Mutational analysis of a minibinder designed against HpaR

The starting design is a 93-residue minibinder that lays two helices against the homoprotocatechuate degradation operon regulator HpaR from Alphaproteobacteria. All structures and binding outcomes described here come from computation, and none has been measured.

Target sequence: MSGHSRQFERALPIALLRAREATMRLFKPHVDAHGLSLPQWRVMRALAEMGPLDATELSERCAILGPSLTRILRALEDRGFTAPSGEPSRDARRRVVVLTQEGAALFHSMVPESERIYRELEAEFGSERLETLLTLLEDLREAATRLRPRED

Starting design: MSEEEKKKEKKSQKEISEVTKQYIKAQTKAVSALEKKLKKKGSFTPEEQSKILDKLYEKFLEVFLKALKNPENLDEALEEMREILKEILKEIE

Folding the sequences together gives this model.
Amino acid sequence: MSGHSRQFERALPIALLRAREATMRLFKPHVDAHGLSLPQWRVMRALAEMGPLDATELSERCAILGPSLTRILRALEDRGFTAPSGEPSRDARRRVVVLTQEGAALFHSMVPESERIYRELEAEFGSERLETLLTLLEDLREAATRLRPRED
Amino acid sequence: MSEEEKKKEKKSQKEISEVTKQYIKAQTKAVSALEKKLKKKGSFTPEEQSKILDKLYEKFLEVFLKALKNPENLDEALEEMREILKEILKEIE
């Protein structure tokens, strides 16, 4: 089967997409109940865990393309959950984004339920199987990144 | 805004970021320790283990929200998290 044809469900990018959609469905009601989109929640999580990040770092860490990230950050800022850094850079075009007090409070208020959902998935799928899968996903990301052609 | 007010705002944002980072670090350590104890004990169903973990997360959230309002008390908040973990570990002995 290698190199001749691939079944639709066995094409790696499609398999990843379908698995992602299935797992994210578990979180969507929780995230919706707090008035966030799944990408907004992901950006807030990155800021909570890693501290202040600029748009390039957020785009890479969250796997969100630049135009989409710009809209997400604007929406979060409009709601008072993120803000630009209070310390201006020498180059005003460089901006670091931080969680506000309200954003940090909101994100952490969501943690007990999101962690319960993760535990339920781990129990159903198998904790050791999940750890193996996560390791393989990181290895796959690294392999794909190394194979990427020259930038642009 | 006065120069004094600008300095106060920058200090507050830095303190919020520091509280958040230290809280996540402490929470991760505590959750890992509790999970290890629950696995070693072996006498709890997955549902019972989940309820015990929920209790830890909910108690930690209360500490976090207080620390967010009073970042200067971060060390006291971290100590309170350690005491909460100790209490829960005693309860499951």

On binder helix 1, I16 meets target Q101, while T20, Y23 and I24 cover a patch formed by target A48, E49 and H108. Binder helix 2 runs along the target helix spanning Q101 to R119. Its L61, F64, L65 and L68 form a nonpolar strip over target Q101, A104, A105, H108 and S109, and its Y57 and E58 lie around target P112. At the other end, binder S50, L53 and D54 gather around target R119.

Each mutant is made from the best design so far, the incumbent, and compared with it. Mutations always refer to the binder and carry forward only when the mutant becomes the incumbent.

1. E58D/L61I alters two helix 2 residues: E58, which rests on target P112, and L61, which lies against target H108 and S109. The pair is predicted to be severely damaging. No reliable binding pose emerges, so new contacts cannot be assigned. Aspartate and β-branched isoleucine both favor helices less than the residues they replace, which may disturb this face, but their effects cannot be separated.

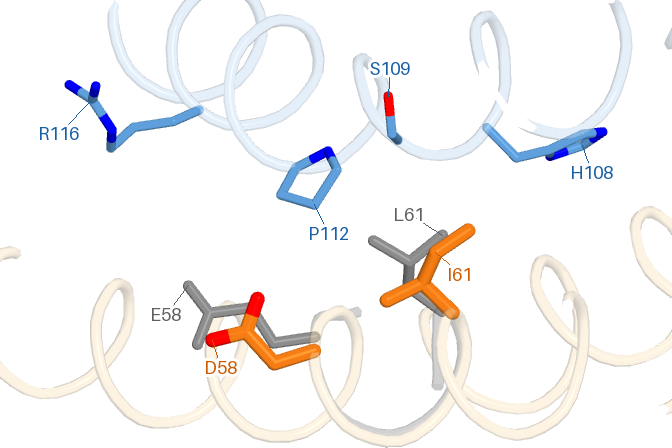
Binder mutations L61I and E58D are shown with target H108, S109, P112 and R116, with old side chains in gray, new ones in orange and target residues in blue. In every panel, a dashed line is a polar contact in that particular model; the text goes by what most predictions agree on, which may be fewer bonds.

2. T20S/K21R/S50E changes a threonine touching target A48, a lysine without a steady partner, and a serine hydrogen-bonded to target R119. The mutant is a better predicted binder and becomes the incumbent. S20 hydrogen-bonds to target H108 and the backbone of A48, R21 reaches target M50, and E50 lies along target R119 in a salt bridge. Binder E58 leaves target P112. The new polar pairings plausibly drive the gain, although no mutation is tested alone.

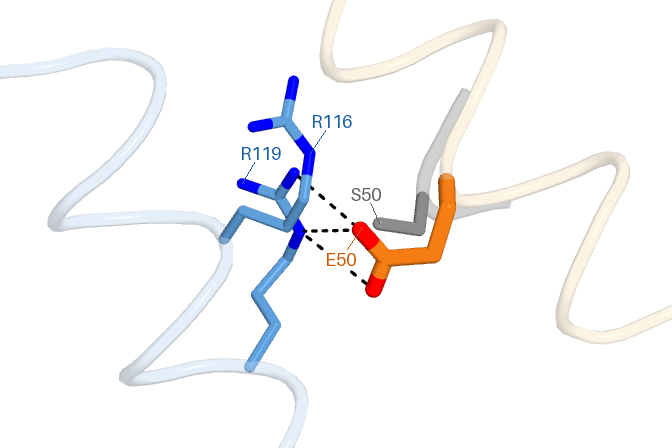
Binder mutation S50E is shown with target R116 and R119.

3. I16Y/I24Q replaces two isoleucines, the first against target T100 and Q101, the second against target A48, E49 and H108. The result is a predicted loss. Y16 hydrogen-bonds to Q101 but leaves T100, and Q24 retains only E49 and H108. Binder S20 also loses its bond to the target backbone, and D54 its salt bridge to target R119, so the cost may be spread across the interface.

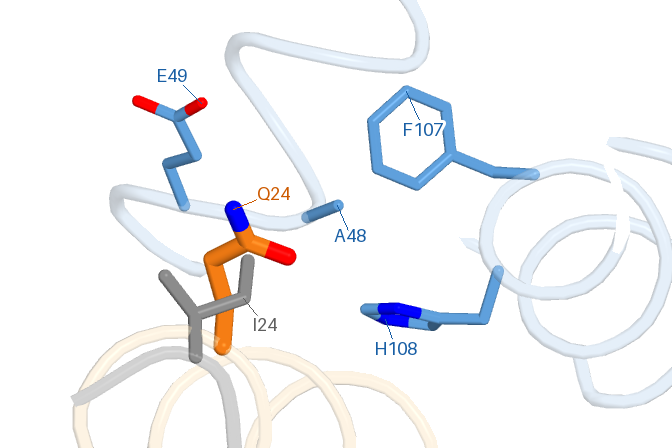
Binder mutation I24Q is shown with target A48, E49, F107 and H108.

4. E50D/Y57H shortens the acid paired with target R119 and replaces a tyrosine that covers target V111, P112 and E115 while hydrogen-bonding to E115. This mutant is a poorer predicted binder. D50 keeps the salt bridge but no longer lies along the arginine, and H57 loses both V111 and the hydrogen bond. The smaller side chains probably cover the target helix less well.

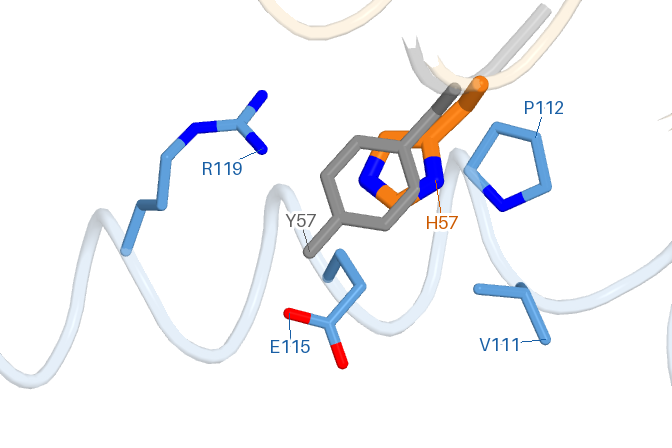
Binder mutation Y57H appears beside target V111, P112, E115 and R119.

5. S17D/Y57D puts aspartate at S17, which grazes target G51, P52 and V98, and at Y57, over target V111, P112 and E115. A large predicted loss follows, and the binder can no longer be placed with confidence. Exchanging an aromatic ring for a negative charge near target E115 is a likely cause, though D17 may also suit its nonpolar surroundings poorly.

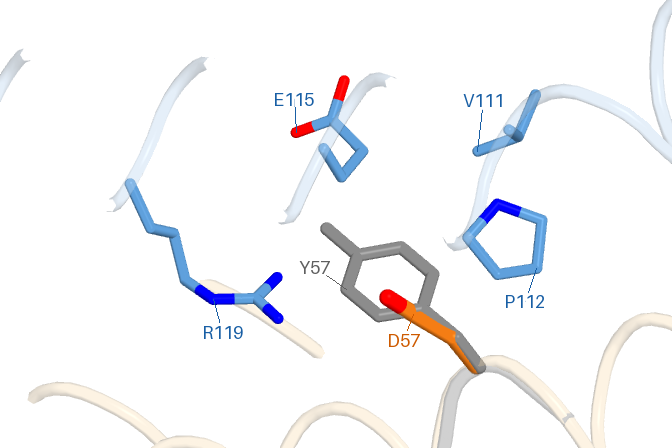
Binder mutation Y57D, laid onto the incumbent's pose, is shown with target V111, P112, E115 and R119.

6. Q13S/Q27D/F64Y involves two peripheral glutamines, Q13 near target A83 and P84 and Q27 near target V111, along with F64, which sits on target A104 and H108. The combination is predicted to be highly damaging. The pose is uncertain, leaving no contacts to explain the result. The added hydroxyl of Y64 may be hard to bury, or D27 may weaken helix 1.

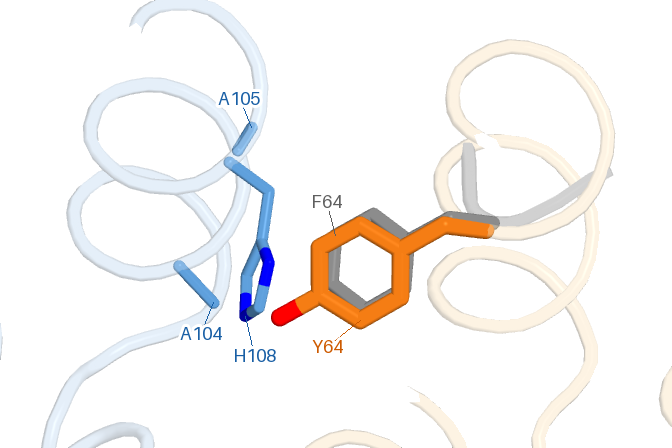
Binder mutation F64Y, superimposed on the incumbent's pose, appears with target A104, A105 and H108.

7. I16H/D54L replaces the isoleucine on target T100 and Q101 and the aspartate that forms salt bridges with target R116 and R119. The changes are predicted to be damaging. H16 touches only Q101, L54 merely brushes target P112, and binder L68 comes away from target A104 and A105. Binder E35 now pairs with R119 and E50 touches R116, but these additions apparently fail to offset the lost charge pairing and nonpolar contact.

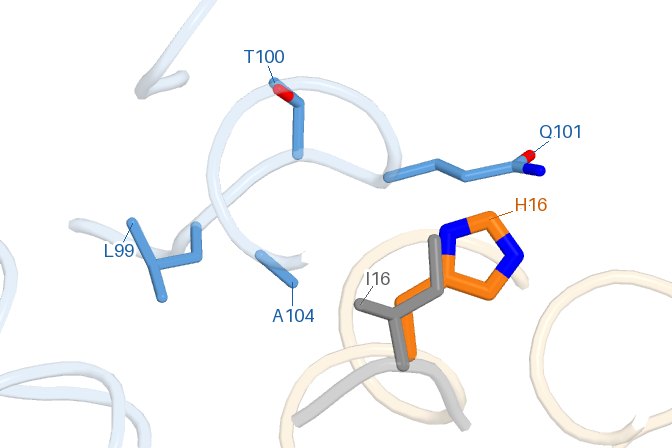
Binder mutation I16H is shown with target L99, T100, Q101 and A104.

8. I24M/E50V alters the isoleucine on target A48, E49 and H108 and the glutamate paired with target R119. The outcome is a predicted loss. M24 keeps the existing contacts and adds target F107, whereas V50 only skims target R116. Losing the salt bridge may outweigh any benefit from methionine, consistent with this basic patch preferring acidic partners.

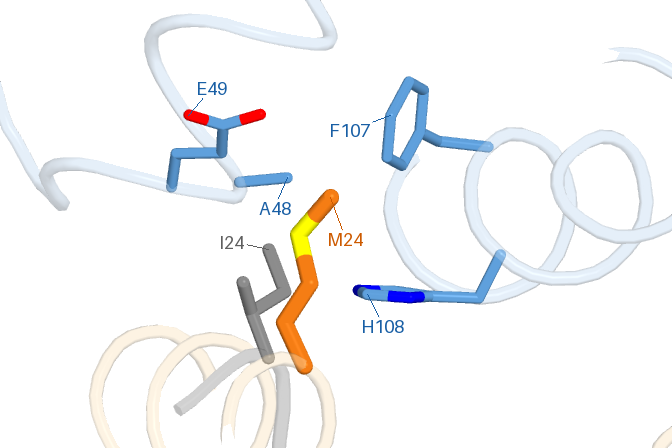
Binder mutation I24M appears beside target A48, E49, F107 and H108.

9. S17A/S20T/S32K replaces three serines: S17 lightly touches target G51, P52 and V98, S20 hydrogen-bonds to target A48 and H108, and S32 has no steady partner. The mutant is a far poorer predicted binder. A17 rests on P52, K32 stays clear of the target, and T20 touches A48 without either hydrogen bond. Threonine's extra methyl group may keep its hydroxyl from aligning, although the other mutations could contribute.

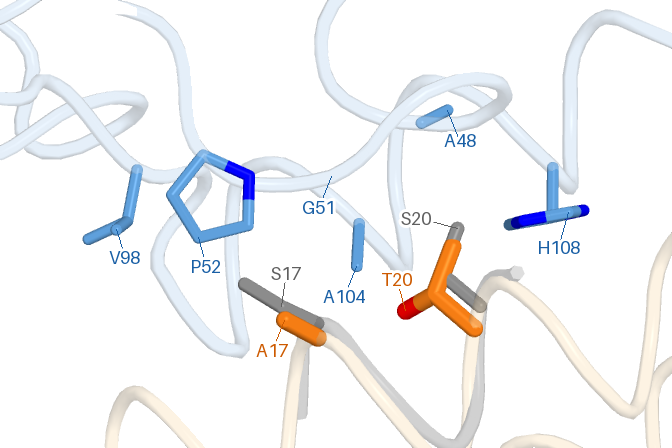
Binder mutations S20T and S17A are shown with target A48, G51, P52, V98, A104 and H108.

10. S20D/R21K/Y23H changes the same hydrogen-bonding serine, the arginine on target M50 and the tyrosine on target H108. The predicted loss is large, and no dependable complex is obtained. Unlike serine, a charged aspartate side chain cannot donate a hydrogen bond to a backbone carbonyl, which makes D20 a plausible but unproven cause.

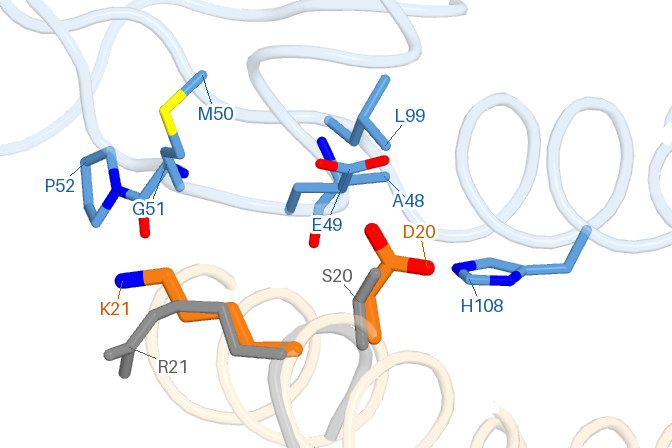
Binder mutations R21K and S20D, laid onto the incumbent's pose, are shown with target A48, E49, M50, G51, P52, L99 and H108.

11. R21T/Y23F shortens the residue on target M50 and removes the hydroxyl from the ring on target H108. The pair is predicted to be advantageous, and the mutant becomes the incumbent. T21 contacts both target E49 and M50, while F23 only brushes H108. Binder E50 lies less closely against target R119 but keeps its salt bridge. A compact threonine may fit the end of this target helix better, though the contacts do not clearly explain the gain.

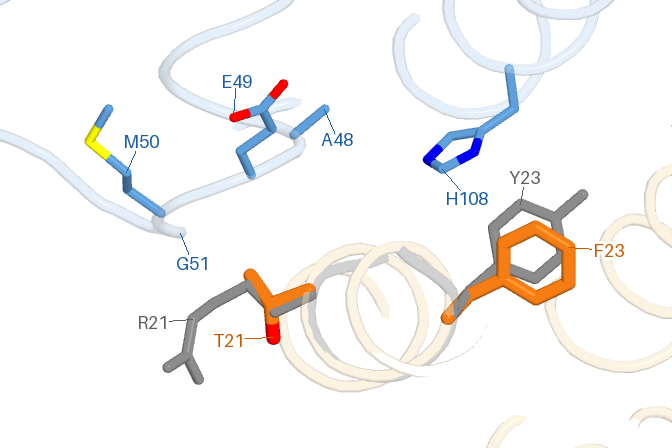
Binder mutations R21T and Y23F appear with target A48, E49, M50, G51 and H108.

12. Q13E/I24N changes a glutamine that now hydrogen-bonds to target S85 and touches V98, together with the isoleucine on target A48, E49 and H108. A poorer predicted binder results. E13 keeps V98 and bonds to the backbone of target G86 instead, while N24 retains only E49. Binder F23 settles onto H108, but T21 leaves E49, D54 loses target R119, and Y57 loses its hydrogen bond to target E115. These scattered shifts do not identify which mutation is responsible.

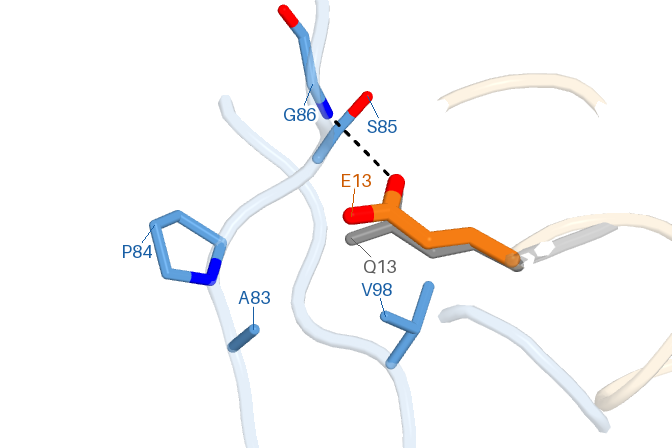
Binder mutation Q13E is shown with target A83, P84, S85, G86 and V98.

13. T21K/F23Y restores the starting residues where threonine touches target E49 and M50 and phenylalanine grazes target H108. The reversion is predicted to be damaging. K21 contacts target M50 and G51 but not E49, and Y23 sits more fully on H108. Together with mutant 11, this supports T21 and F23 as a pair and suggests that fuller contact with H108 is not enough for a gain.

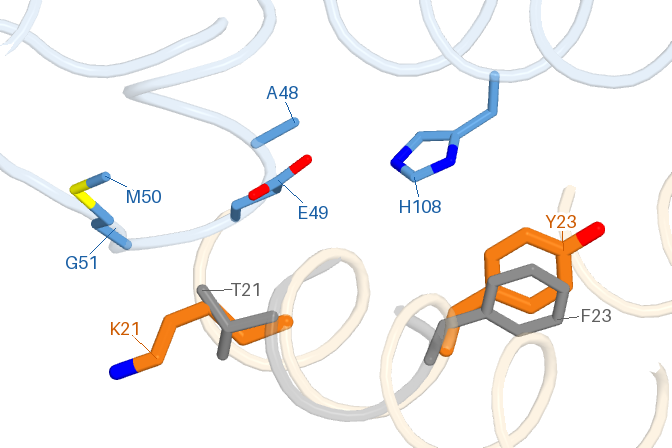
Binder mutations T21K and F23Y appear with target A48, E49, M50, G51 and H108.

14. S17E/L65Y enlarges a serine now resting on target P52 and a leucine on target A105. The mutant shows a large predicted loss. E17 reaches target V98 as well as P52, and Y65 stays on A105, but binder L68 loses target A104. These modest changes explain little of so large an effect; added bulk, or a charge beside nonpolar residues, may be responsible.

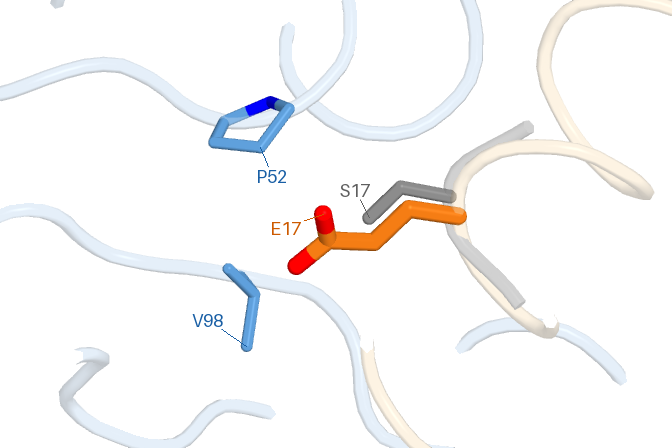
Binder mutation S17E is shown with target P52 and V98.

15. I24S/E58A shrinks the isoleucine on target A48, E49 and H108 and a glutamate that no longer has a steady target contact. The result is a predicted gain, and both mutations are kept. S24 touches only E49, A58 makes no steady contact, and binder F23 closes onto H108. Binder D54 loses its salt bridge to target R119, and Y57 loses target V111 and its hydrogen bond to E115. The contacts do not explain the gain, particularly as mutant 12 shows several of the same shifts. Alanine may stabilize helix 2, or a small residue at position 24 may ease the fit.

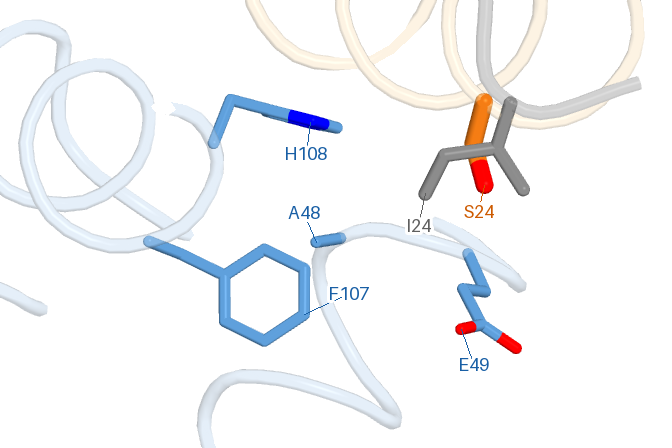
Binder mutation I24S appears beside target A48, E49, F107 and H108.

Mutant 15 is the best design overall. It carries T20S/K21T/Y23F/I24S/S50E/E58A relative to the start, is a far better predicted binder, and has a confidently modelled interface.

Final design: MSEEEKKKEKKSQKEISEVSTQFSKAQTKAVSALEKKLKKKGSFTPEEQEKILDKLYAKFLEVFLKALKNPENLDEALEEMREILKEILKEIE

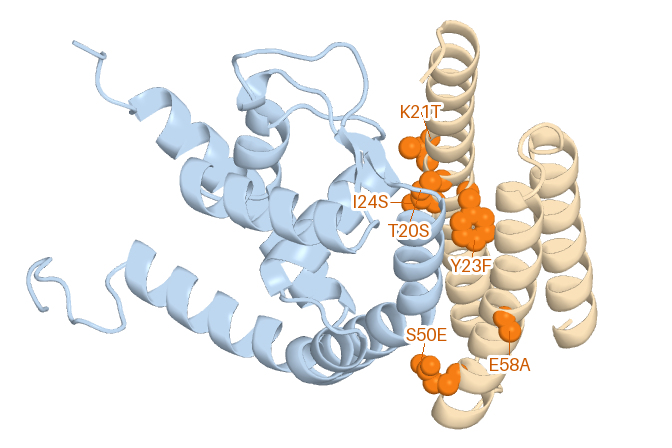
The whole final complex is shown with the target in pale blue, the binder in pale orange and the side chains that differ from the start as orange spheres.

Against HpaR, the predictions favor a nonpolar face on binder helix 2 with an acidic end. L61, F64, L65 and L68 cover the target helix from Q101 to S109, Y57 supplies a large aromatic ring over target P112 and E115, and L53 and E50 meet target R119. Every mutant that changes Y57, L61, F64 or L65, or removes the acid at position 50 or 54, is a poorer predicted binder, although each also carries another mutation.

On helix 1, the predictions favor Q13 beside target S85 and V98, I16 on target Q101, and F23 on target H108, with small hydroxyl-bearing residues at positions 17, 20, 21 and 24 facing the target stretch from A48 to P52. S20 has the clearest role, linking the target's A48 backbone to its H108. With the same caution about combined mutations, the predictions argue against acids at positions 17 and 20, aromatic rings at 16, and smaller polar residues at 57.